This site asks a binder to solve two chemical problems at once: covering greasy helical side chains, and satisfying the charged and polar groups around them. The target is a bacterial VapC family toxin from a type II toxin-antitoxin system, and the binder is a nanobody. All structures and outcomes here are computed predictions, unverified by experiment.

Target sequence: MILLDTQIWLWLALGMNRMRPVQISAITEARNRRDTIGVSIISCWEIAKAVELGRVDLNDGSPDWNLAKWFDDAIANTEVEILDLTLDIAIQATTLPGNFHKDPFDQMIVATAIINNCLLVTSDRLIRAYPEVTTIY

Starting nanobody: QVQLQESGGGLVQAGGSLRLSCAASGSISSLDSIGWYRQAPGKQRELVAVIYSLGTFYADSVKGRFTISRDNAKNTVYLQMDSLRPEDTAVYYCNAELKGINYKEYWGQGTQVTVSS

Modelled complex:
């Protein structure tokens, strides 16, 4: 199983050519093997919040556009599974071993990767510096 | 467009101190994080310290010896390096990140720090 962080999933969903070749290969190979490609429910919240704050505009101009429909289409088109924030993930996020930075959303995404034994596809430099999760960068 | 310029590198004896500066031009207020990487000869570039909205981060190898700070009035980030060791010898790069859908990364040209034993 691989886990996409919020930025990687957003780039994938929008068809943006921002991912590194090894990240594209990891997604393609997971699809070819029919392995799960996961996205945390926290990433959905981060995107919804970015839309609320006007930091990203996902409206494509369609007359029936809404954010829930965008998520349904993004999940279907990117072939991802949304992973819930479980009690054990929430606890793990506050007890990450070693030296991890104080971003609560990064903590929850990394904890999701640890609990679900995922490789984490990310470009975030602070997550990549954390040795307790294997990243694809 | 942001441009980063490092200064403050040089030669110092082990146990000494240096203060690196990274002066930013352009719109620094939109940046999500700014910090320092270093690259020793024949080694991969490694993260040293970052200042971001929720606080600071330090690599284990420098924690307690290095301090990152920001002067917003001068658009400048500092790396105070105390108790320097020969293994701190590297080219130090300032780096800044703008996160989001229009992600951007900015690099300085680097400044040499040499710690003699």
């Amino acid at each position: 199983m691989i886990l996409l962080d919020t930025q990687i999933w957003l780039w994938l969903a929008l068809g943006m050519n921002r991912m590194r070749p090894v990240q594209i290969s990891a997604i393609t190979e997971a699809r070819n093997r029919r392995d799960t490609i996961g996205v945390s429910i926290i990433s959905c919240w981060e995107i919804a919040k970015a839309v609320e704050l006007g930091r990203v505009d996902l409206n494509d101009g369609s007359p029936d556009w809404n954010l829930a429909k965008w998520f349904d289409d993004a999940i279907a088109n990117t072939e991802v599974e949304i992973l819930d924030l479980t009690l054990d993930i929430a606890i793990q996020a506050t007890t990450l071993p070693g030296n991890f930075h104080k971003d609560p959303f990064d903590q929850m995404i990394v904890a999701t990767a640890i609990i679900n034994n995922c490789l984490l596809v990310t470009s975030d430099r602070l997550i990549r510096a954390y040795p307790e999760v294997t990243t694809i960068y | 467009q942001v441009q980063l310029q490092e200064s403050g590198g040089g030669l110092v004896q082990a146990g000494g101190s240096l203060r690196l500066s990274c002066a930013a031009s352009g719109s620094i207020s939109s940046l999500d994080s700014i910090g320092w990487y270093r690259q020793a000869p024949g080694k991969q570039r490694e993260l040293v310290a970052v200042i971001y909205s929720l606080g600071t981060f330090y690599a284990d190898s420098v924690k307690g010896r290095f301090t990152i700070s920001r002067d917003n009035a001068k658009n400048t980030v500092y790396l105070q390096m105390d108790s320097l060791r020969p293994e701190d010898t590297a080219v130090y790069y300032c780096n800044a990140e703008l996160k989001g859908i229009n992600y951007k990364e900015y690099w300085g040209q680097g400044t040499q720090v040499t710690v003699s034993s």

Numbering runs sequentially along each chain, not by an antibody scheme. Mutations always belong to the nanobody, and each candidate is built on and compared with the working design, the best so far.

Q: Would ordering S33D with G100L give me a better binder than I have now?

A: No, a worse one is predicted. The binder's Ser33 in CDR1 has no steady contact, while its Gly100 in CDR3 makes a backbone hydrogen bond to target Gln7. The candidate has no reliable pose, so contacts cannot say whether the added charge or the added bulk matters.

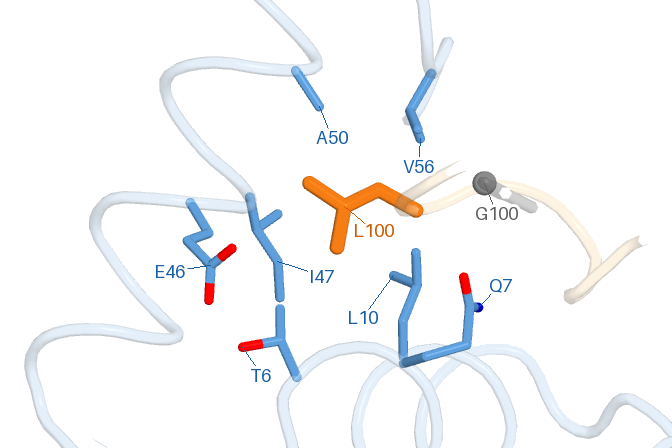
G100L near target Gln7, Leu10, Ala50 and Val56, with the old side chain gray, the new one orange and target residues blue. Here and below, any dashes link polar atoms that lie close in one sampled model; the description keeps to bonds found in a majority of the models.

Q: Before I put L54W, F57L and N102T on the order sheet, do they hurt binding?

A: Yes, predicted binding suffers. In CDR2, Leu54 rests against target Asp103 and Phe57 against target Asn99, His101 and Leu126; the binder's Asn102 only grazes target Arg18. Losing the broad phenyl ring may cost packing, but the model cannot place this candidate with confidence.

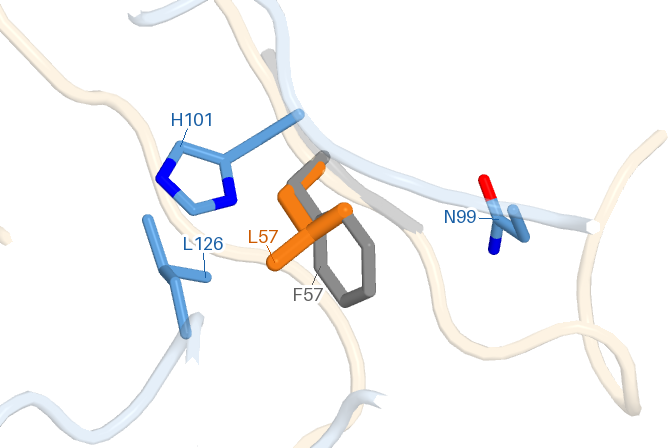
F57L, laid onto the earlier design's pose, beside target Asn99, His101 and Leu126.

Q: Is the Y52N, F57R, I101P candidate stronger or weaker than the working design?

A: Weaker, by prediction, with no dependable pose. The binder's Tyr52 lies against target His101 and hydrogen-bonds to the backbone of target Lys102, while its Ile101 covers target Leu14, Met16 and Val56. Removing two aromatic rings and constraining CDR3 with proline offers several possible causes.

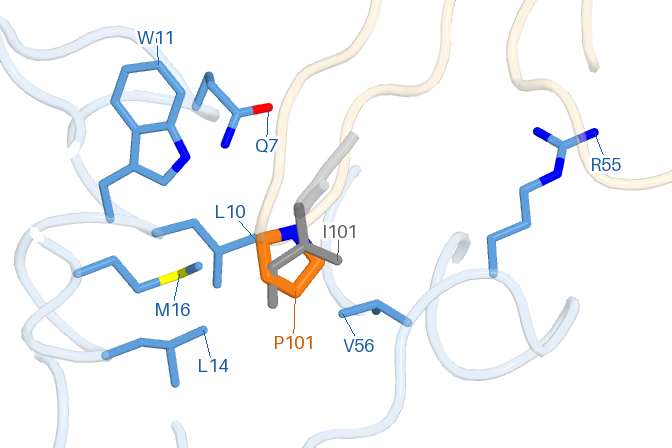
I101P among target Trp11, Leu14, Met16 and Val56.

Q: Would Y52H with F57L be worth keeping?

A: No, modelled binding declines. Both mutations shrink CDR2 side chains that touch target His101, perhaps leaving it poorly covered, though no trustworthy pose confirms this.

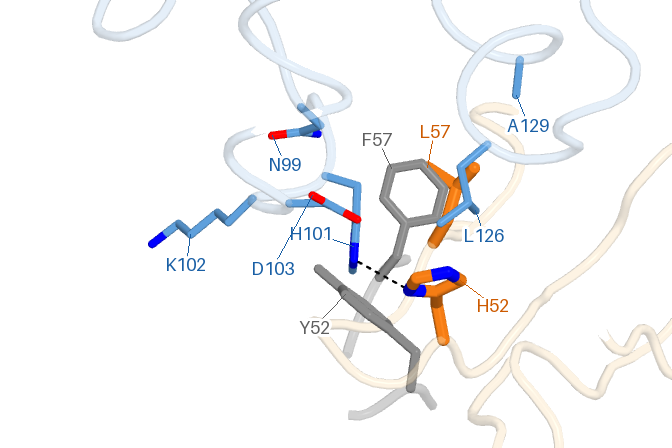
Y52H and F57L near target Asn99, His101, Lys102 and Leu126.

Q: In the model, do Y58H and A59Y tighten or loosen the complex?

A: They loosen the modelled complex. In CDR2, Tyr58 bonds to target Asn99 through its backbone, and Ala59 just brushes that residue. A tyrosine at 59 might crowd the spot, but the candidate's placement is too uncertain to tell.

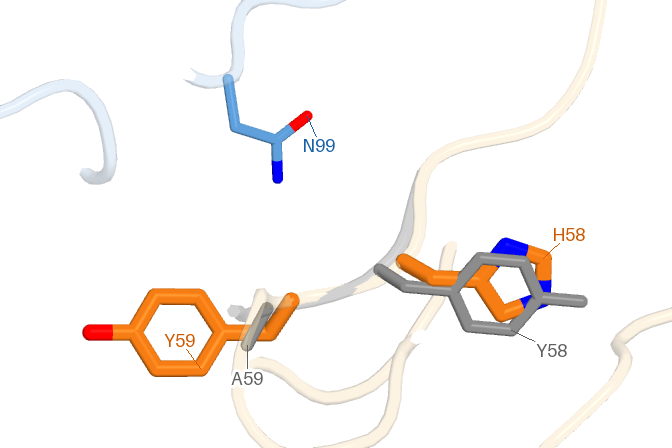
Y58H and A59Y beside target Asn99.

Q: Would ordering F57L, N95D and N102T get me a better binder?

A: No, the prediction is worse. The binder's Asn95 in CDR3 hydrogen-bonds to target Arg125, so aspartate looks chemically reasonable there. However, Phe57 again loses its ring, and with no convincing pose the mutations cannot be judged separately.

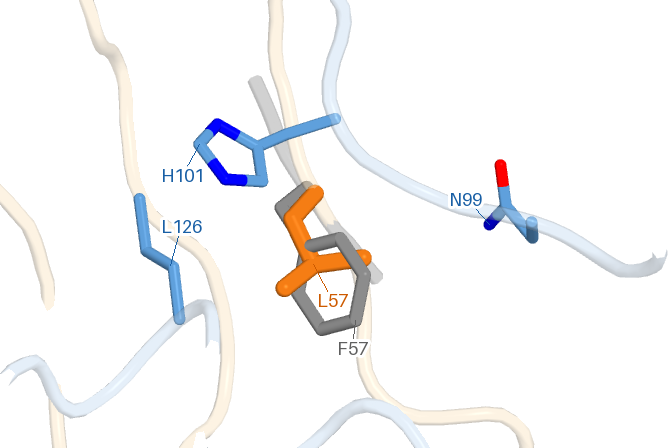
F57L beside target Asn99, His101 and Leu126.

Q: Do V50L and A96L hurt binding?

A: Yes, it is expected to suffer. Val50 in CDR2 meets target Leu126, and Ala96 in CDR3 is at the fringe of target Arg125. Larger side chains may not fit, although the model settles on no clear arrangement.

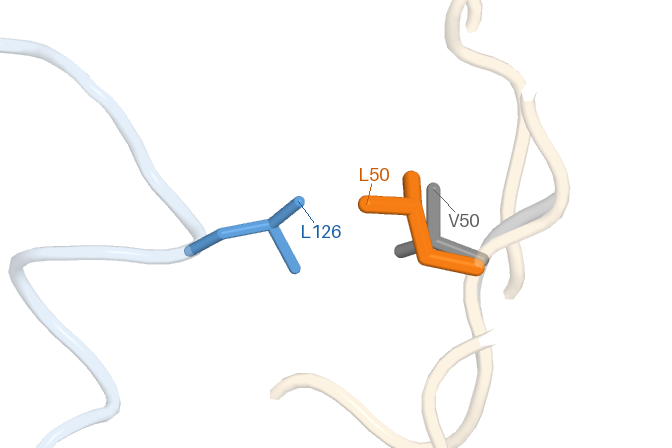
V50L, laid onto the earlier design's pose, beside target Leu126.

Q: Which describes the Y52D, L54H candidate: stronger or weaker?

A: Stronger, in the prediction, and it becomes the working design. The binder's Asp52 gives up tyrosine's packing and hydrogen bond, only skimming target His101 and Leu126. Its His54, however, spreads across target Lys102, Asp103 and Pro104, where leucine met only the aspartate. A polar ring plausibly suits this charged patch, but neither mutation is tested alone.

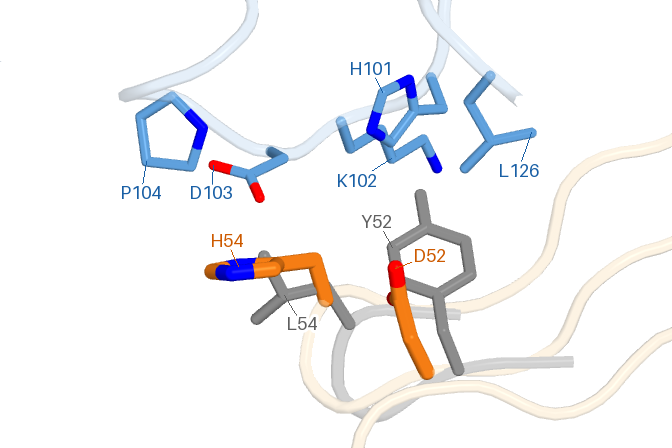
L54H and Y52D near target His101, Lys102, Asp103, Pro104 and Leu126.

Q: If G100F and I101K were adopted, would they be worth keeping?

A: No, computed binding declines. The binder's Phe100 keeps the backbone bond to target Gln7 and adds packing against target Thr6, Leu10, Ala50 and Val56. Its Lys101, though, loses isoleucine's backbone bond to target Trp11 and its hold on target Leu14, Met16 and Val56, a greasy patch probably ill suited to a charge. Elsewhere, the binder's Asp52 gains a hydrogen bond to target His101, but Asp52 and Glu97 now sit near like charges, target Asp103 and Asp124 respectively.

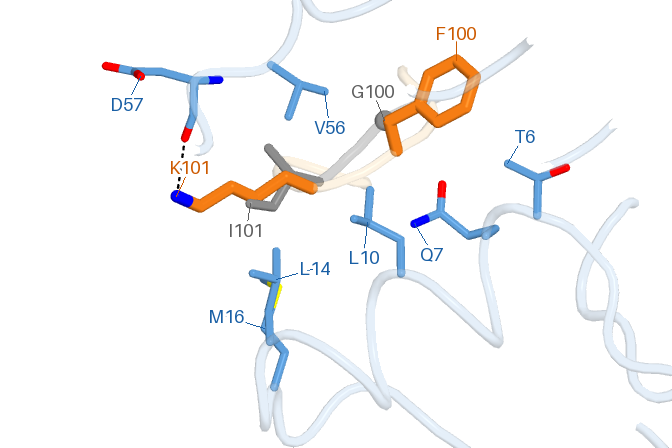
I101K and G100F near target Gln7, Leu10, Leu14, Met16 and Val56.

Q: Do F57Y, I101V and K104R tighten or loosen the complex?

A: Neither; predicted binding is about the same, so the working design stands. The binder's Tyr57 keeps target His101 and Leu126 but loses target Asn99. Its Val101 holds isoleucine's contacts, adding target Leu10 and a backbone bond to target Arg18, which its Arg104 only grazes. These conservative swaps seem to preserve the essential chemistry.

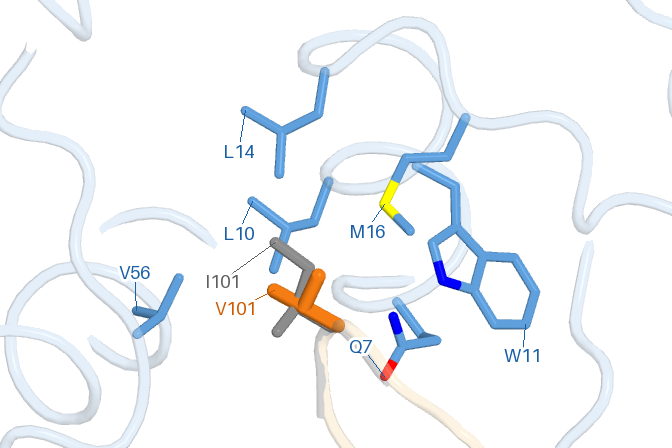
I101V among target Leu10, Trp11, Leu14, Met16 and Val56.

Q: Would ordering I34W with N102D give me a better binder?

A: No, a roughly equivalent one is predicted, and it is not kept. Binder position 34 in CDR1 hardly reaches target Arg125 with either side chain, and the new aspartate forms no salt bridge with target Arg18. Both positions look peripheral. The binder's Asp52 gains a hydrogen bond to target His101 without evident benefit.

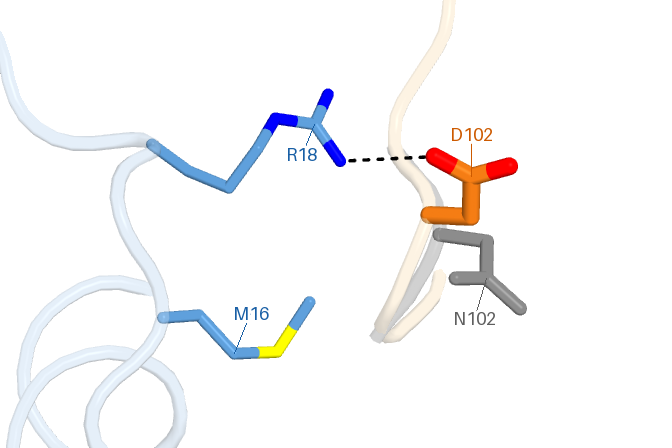
N102D near target Met16 and Arg18.

Q: Before I order F57Y with Y58S, does the pair hurt binding?

A: No, it is predicted to help, and both mutations are carried forward. The binder's Tyr57 covers target Asn99, His101 and Leu126 as phenylalanine did, and its Ser58 retains the backbone bond to target Asn99. Nearby, the binder's Asp52 now packs against and hydrogen-bonds to target His101. CDR2 may be seated better, though that bond has also appeared in candidates that did not improve.

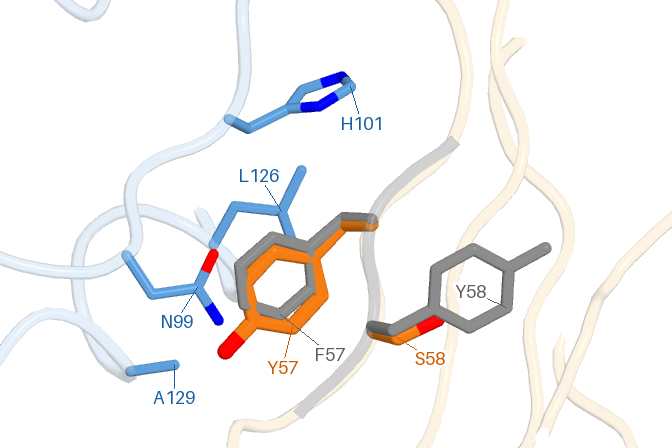
F57Y and Y58S near target Asn99, His101 and Leu126.

Q: Is the H54L, I101T candidate a stronger or a weaker binder?

A: Far weaker, by prediction, with no credible pose. In the working design, His54 hydrogen-bonds to target Asp103, which a leucine side chain cannot do. Threonine at binder position 101 also brings a hydroxyl to the nonpolar target Leu14 and Met16. Either mismatch could contribute.

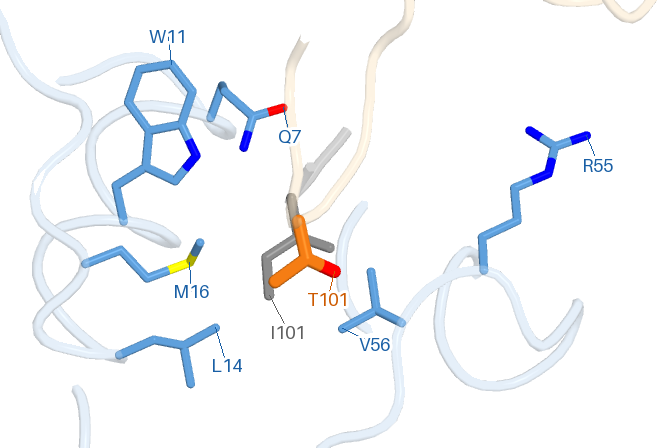
I101T near target Trp11, Leu14, Met16 and Val56.

Q: Would Y57M with E97V be worth adopting?

A: No, modelled binding declines. The binder's Met57 trades target Leu126 for target Phe100, and Val97 in CDR3 loses glutamate's packing and salt bridge with target Arg125. The binder's Ser33 lets go of that arginine too, and its Asp52 leaves target His101. Gains elsewhere, including a salt bridge from binder Asp32 to target Arg55, apparently fail to compensate.

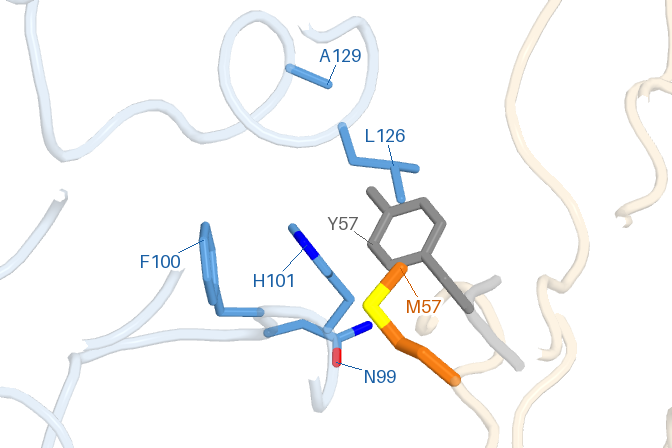
Y57M near target Asn99, Phe100, His101 and Leu126.

Q: In the model, do D52E, G55L and E97W tighten or loosen the complex?

A: They are predicted to loosen it greatly. The mutations lengthen the acid that bonds to target His101, add bulk at a glycine beside it, and remove the charge partner of target Arg125. Each is a plausible cause, and no reliable pose distinguishes them.

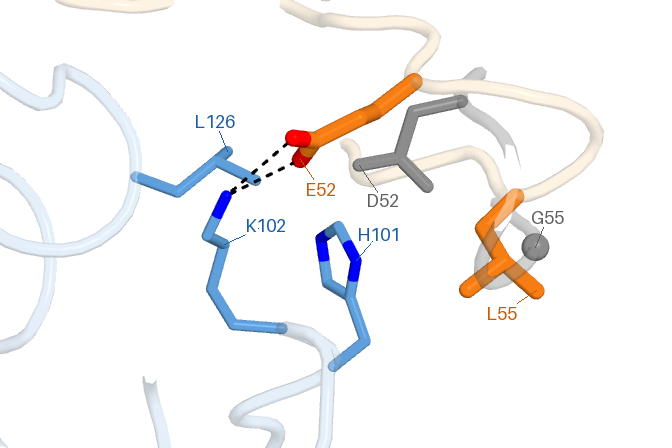
D52E and G55L near target His101, Lys102 and Leu126.

Q: Would ordering S33A, I101L and N102R improve my binder?

A: No, a much worse one is predicted. The binder's Ala33 loses serine's hydrogen bond to target Arg125, and its Arg102 only brushes target Arg18. Its Leu101 adds packing on target Leu10 and Val56, but its backbone bond moves from target Trp11 to Arg18, and binder Tyr103 comes off that tryptophan. Binder Glu105 gains a salt bridge to target Arg125. CDR3 may have shifted, but these mixed changes do not explain so large a drop.

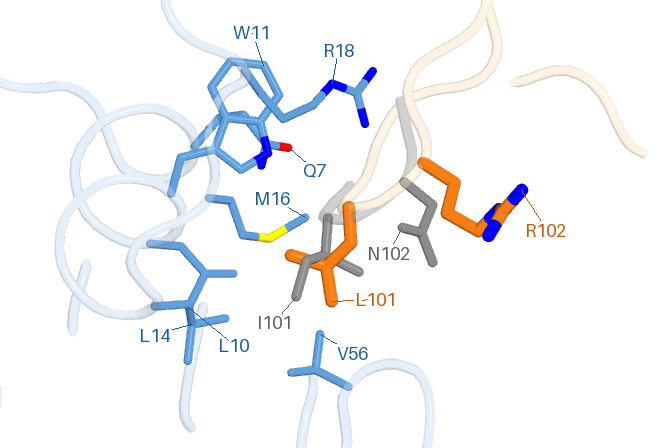
I101L and N102R near target Leu10, Trp11, Leu14, Met16 and Arg18.

Q: Does S33E with H54E hurt binding?

A: Yes, predicted binding suffers badly, and the pose becomes uncertain. The binder's Ser33 no longer offers its hydroxyl to target Arg125, and an acid replaces the histidine facing target Asp103. Repulsion is a reasonable inference, though unconfirmed.

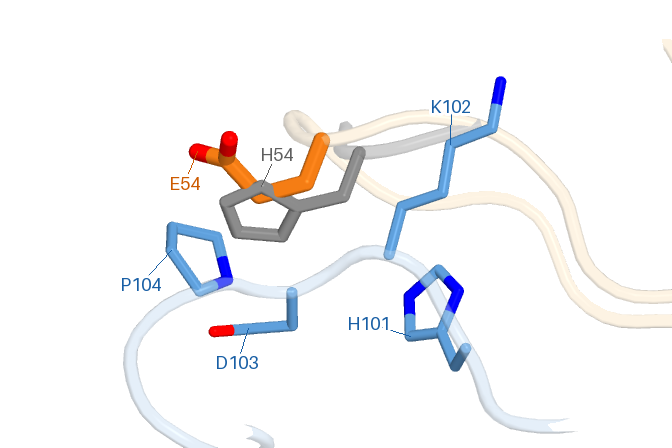
H54E near target His101, Lys102, Asp103 and Pro104.

Q: Which describes the N95S, L98K, G100L candidate: stronger or weaker?

A: Stronger, in the model, and all three CDR3 mutations are kept. The binder's Ser95 preserves the hydrogen bond to target Arg125, and Lys98, like the leucine before it, has no steady contact. Its Leu100 packs against target Gln7 and Leu10, with backbone bonds to target Gln7 and Trp11. Binder Asp32 gains a salt bridge to target Arg55, while binder Ser33 and Ile101 lose their bonds to target Arg125 and Trp11. The added packing may help, but G100L fared worse alongside S33D in the starting design, so context seems to matter.

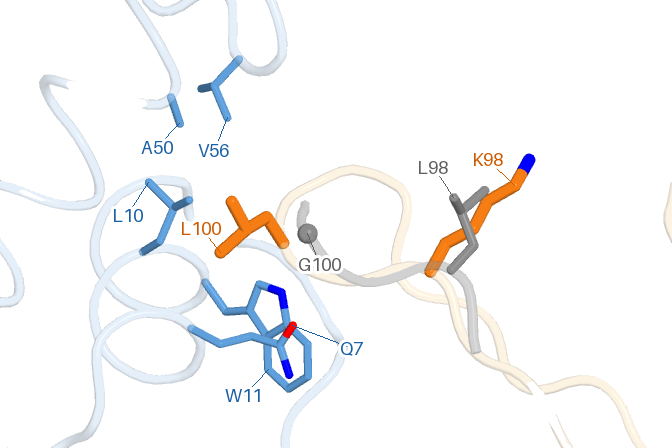
G100L and L98K near target Gln7, Leu10, Trp11, Ala50 and Val56.

This candidate is the best overall, carrying Y52D, L54H, F57Y, Y58S, N95S, L98K and G100L. It is predicted to bind far better than the start, with moderate confidence in its interface.

Final nanobody: QVQLQESGGGLVQAGGSLRLSCAASGSISSLDSIGWYRQAPGKQRELVAVIDSHGTYSADSVKGRFTISRDNAKNTVYLQMDSLRPEDTAVYYCSAEKKLINYKEYWGQGTQVTVSS

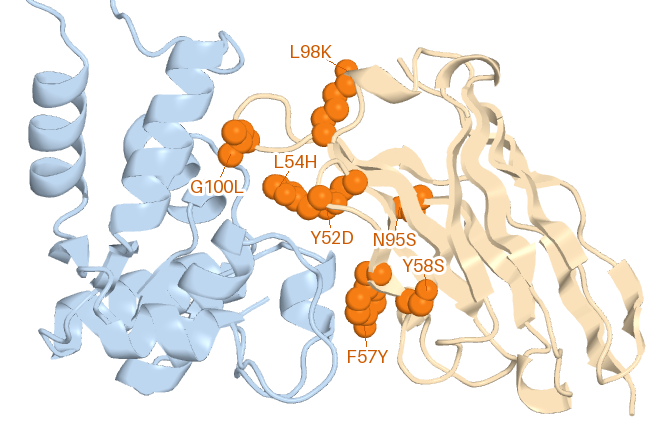
The final complex, with the target pale blue, the binder pale orange and side chains that differ from the start as orange spheres.

The predictions favor a nanobody that matches each patch's chemistry, though mutations always came in groups, so single-position preferences are inferences. In CDR3, they favor leucine at 100 and isoleucine or valine at 101 against the target's Leu10, Met16 and Val56, with Tyr103 on target Trp11. In CDR2, they favor a short acid at 52 for target His101, histidine at 54 over target Asp103 and Pro104, and an aromatic ring at 57 spanning target Asn99, His101 and Leu126. The binder's Val50 also covers that leucine, while its Ser58 backbone, Asp60 and Lys63 hydrogen-bond to that asparagine.

Around these, the favored design pairs binder Glu97 with target Arg125, supported by binder Tyr37 and Ser95, and forms salt bridges from binder Lys99 to target Asp124 and from binder Asp32 to target Arg55. The predictions argue against losing the ring at 57 or the acid at 97, putting lysine, threonine or proline at 101, and replacing His54 with an acid or a greasy side chain.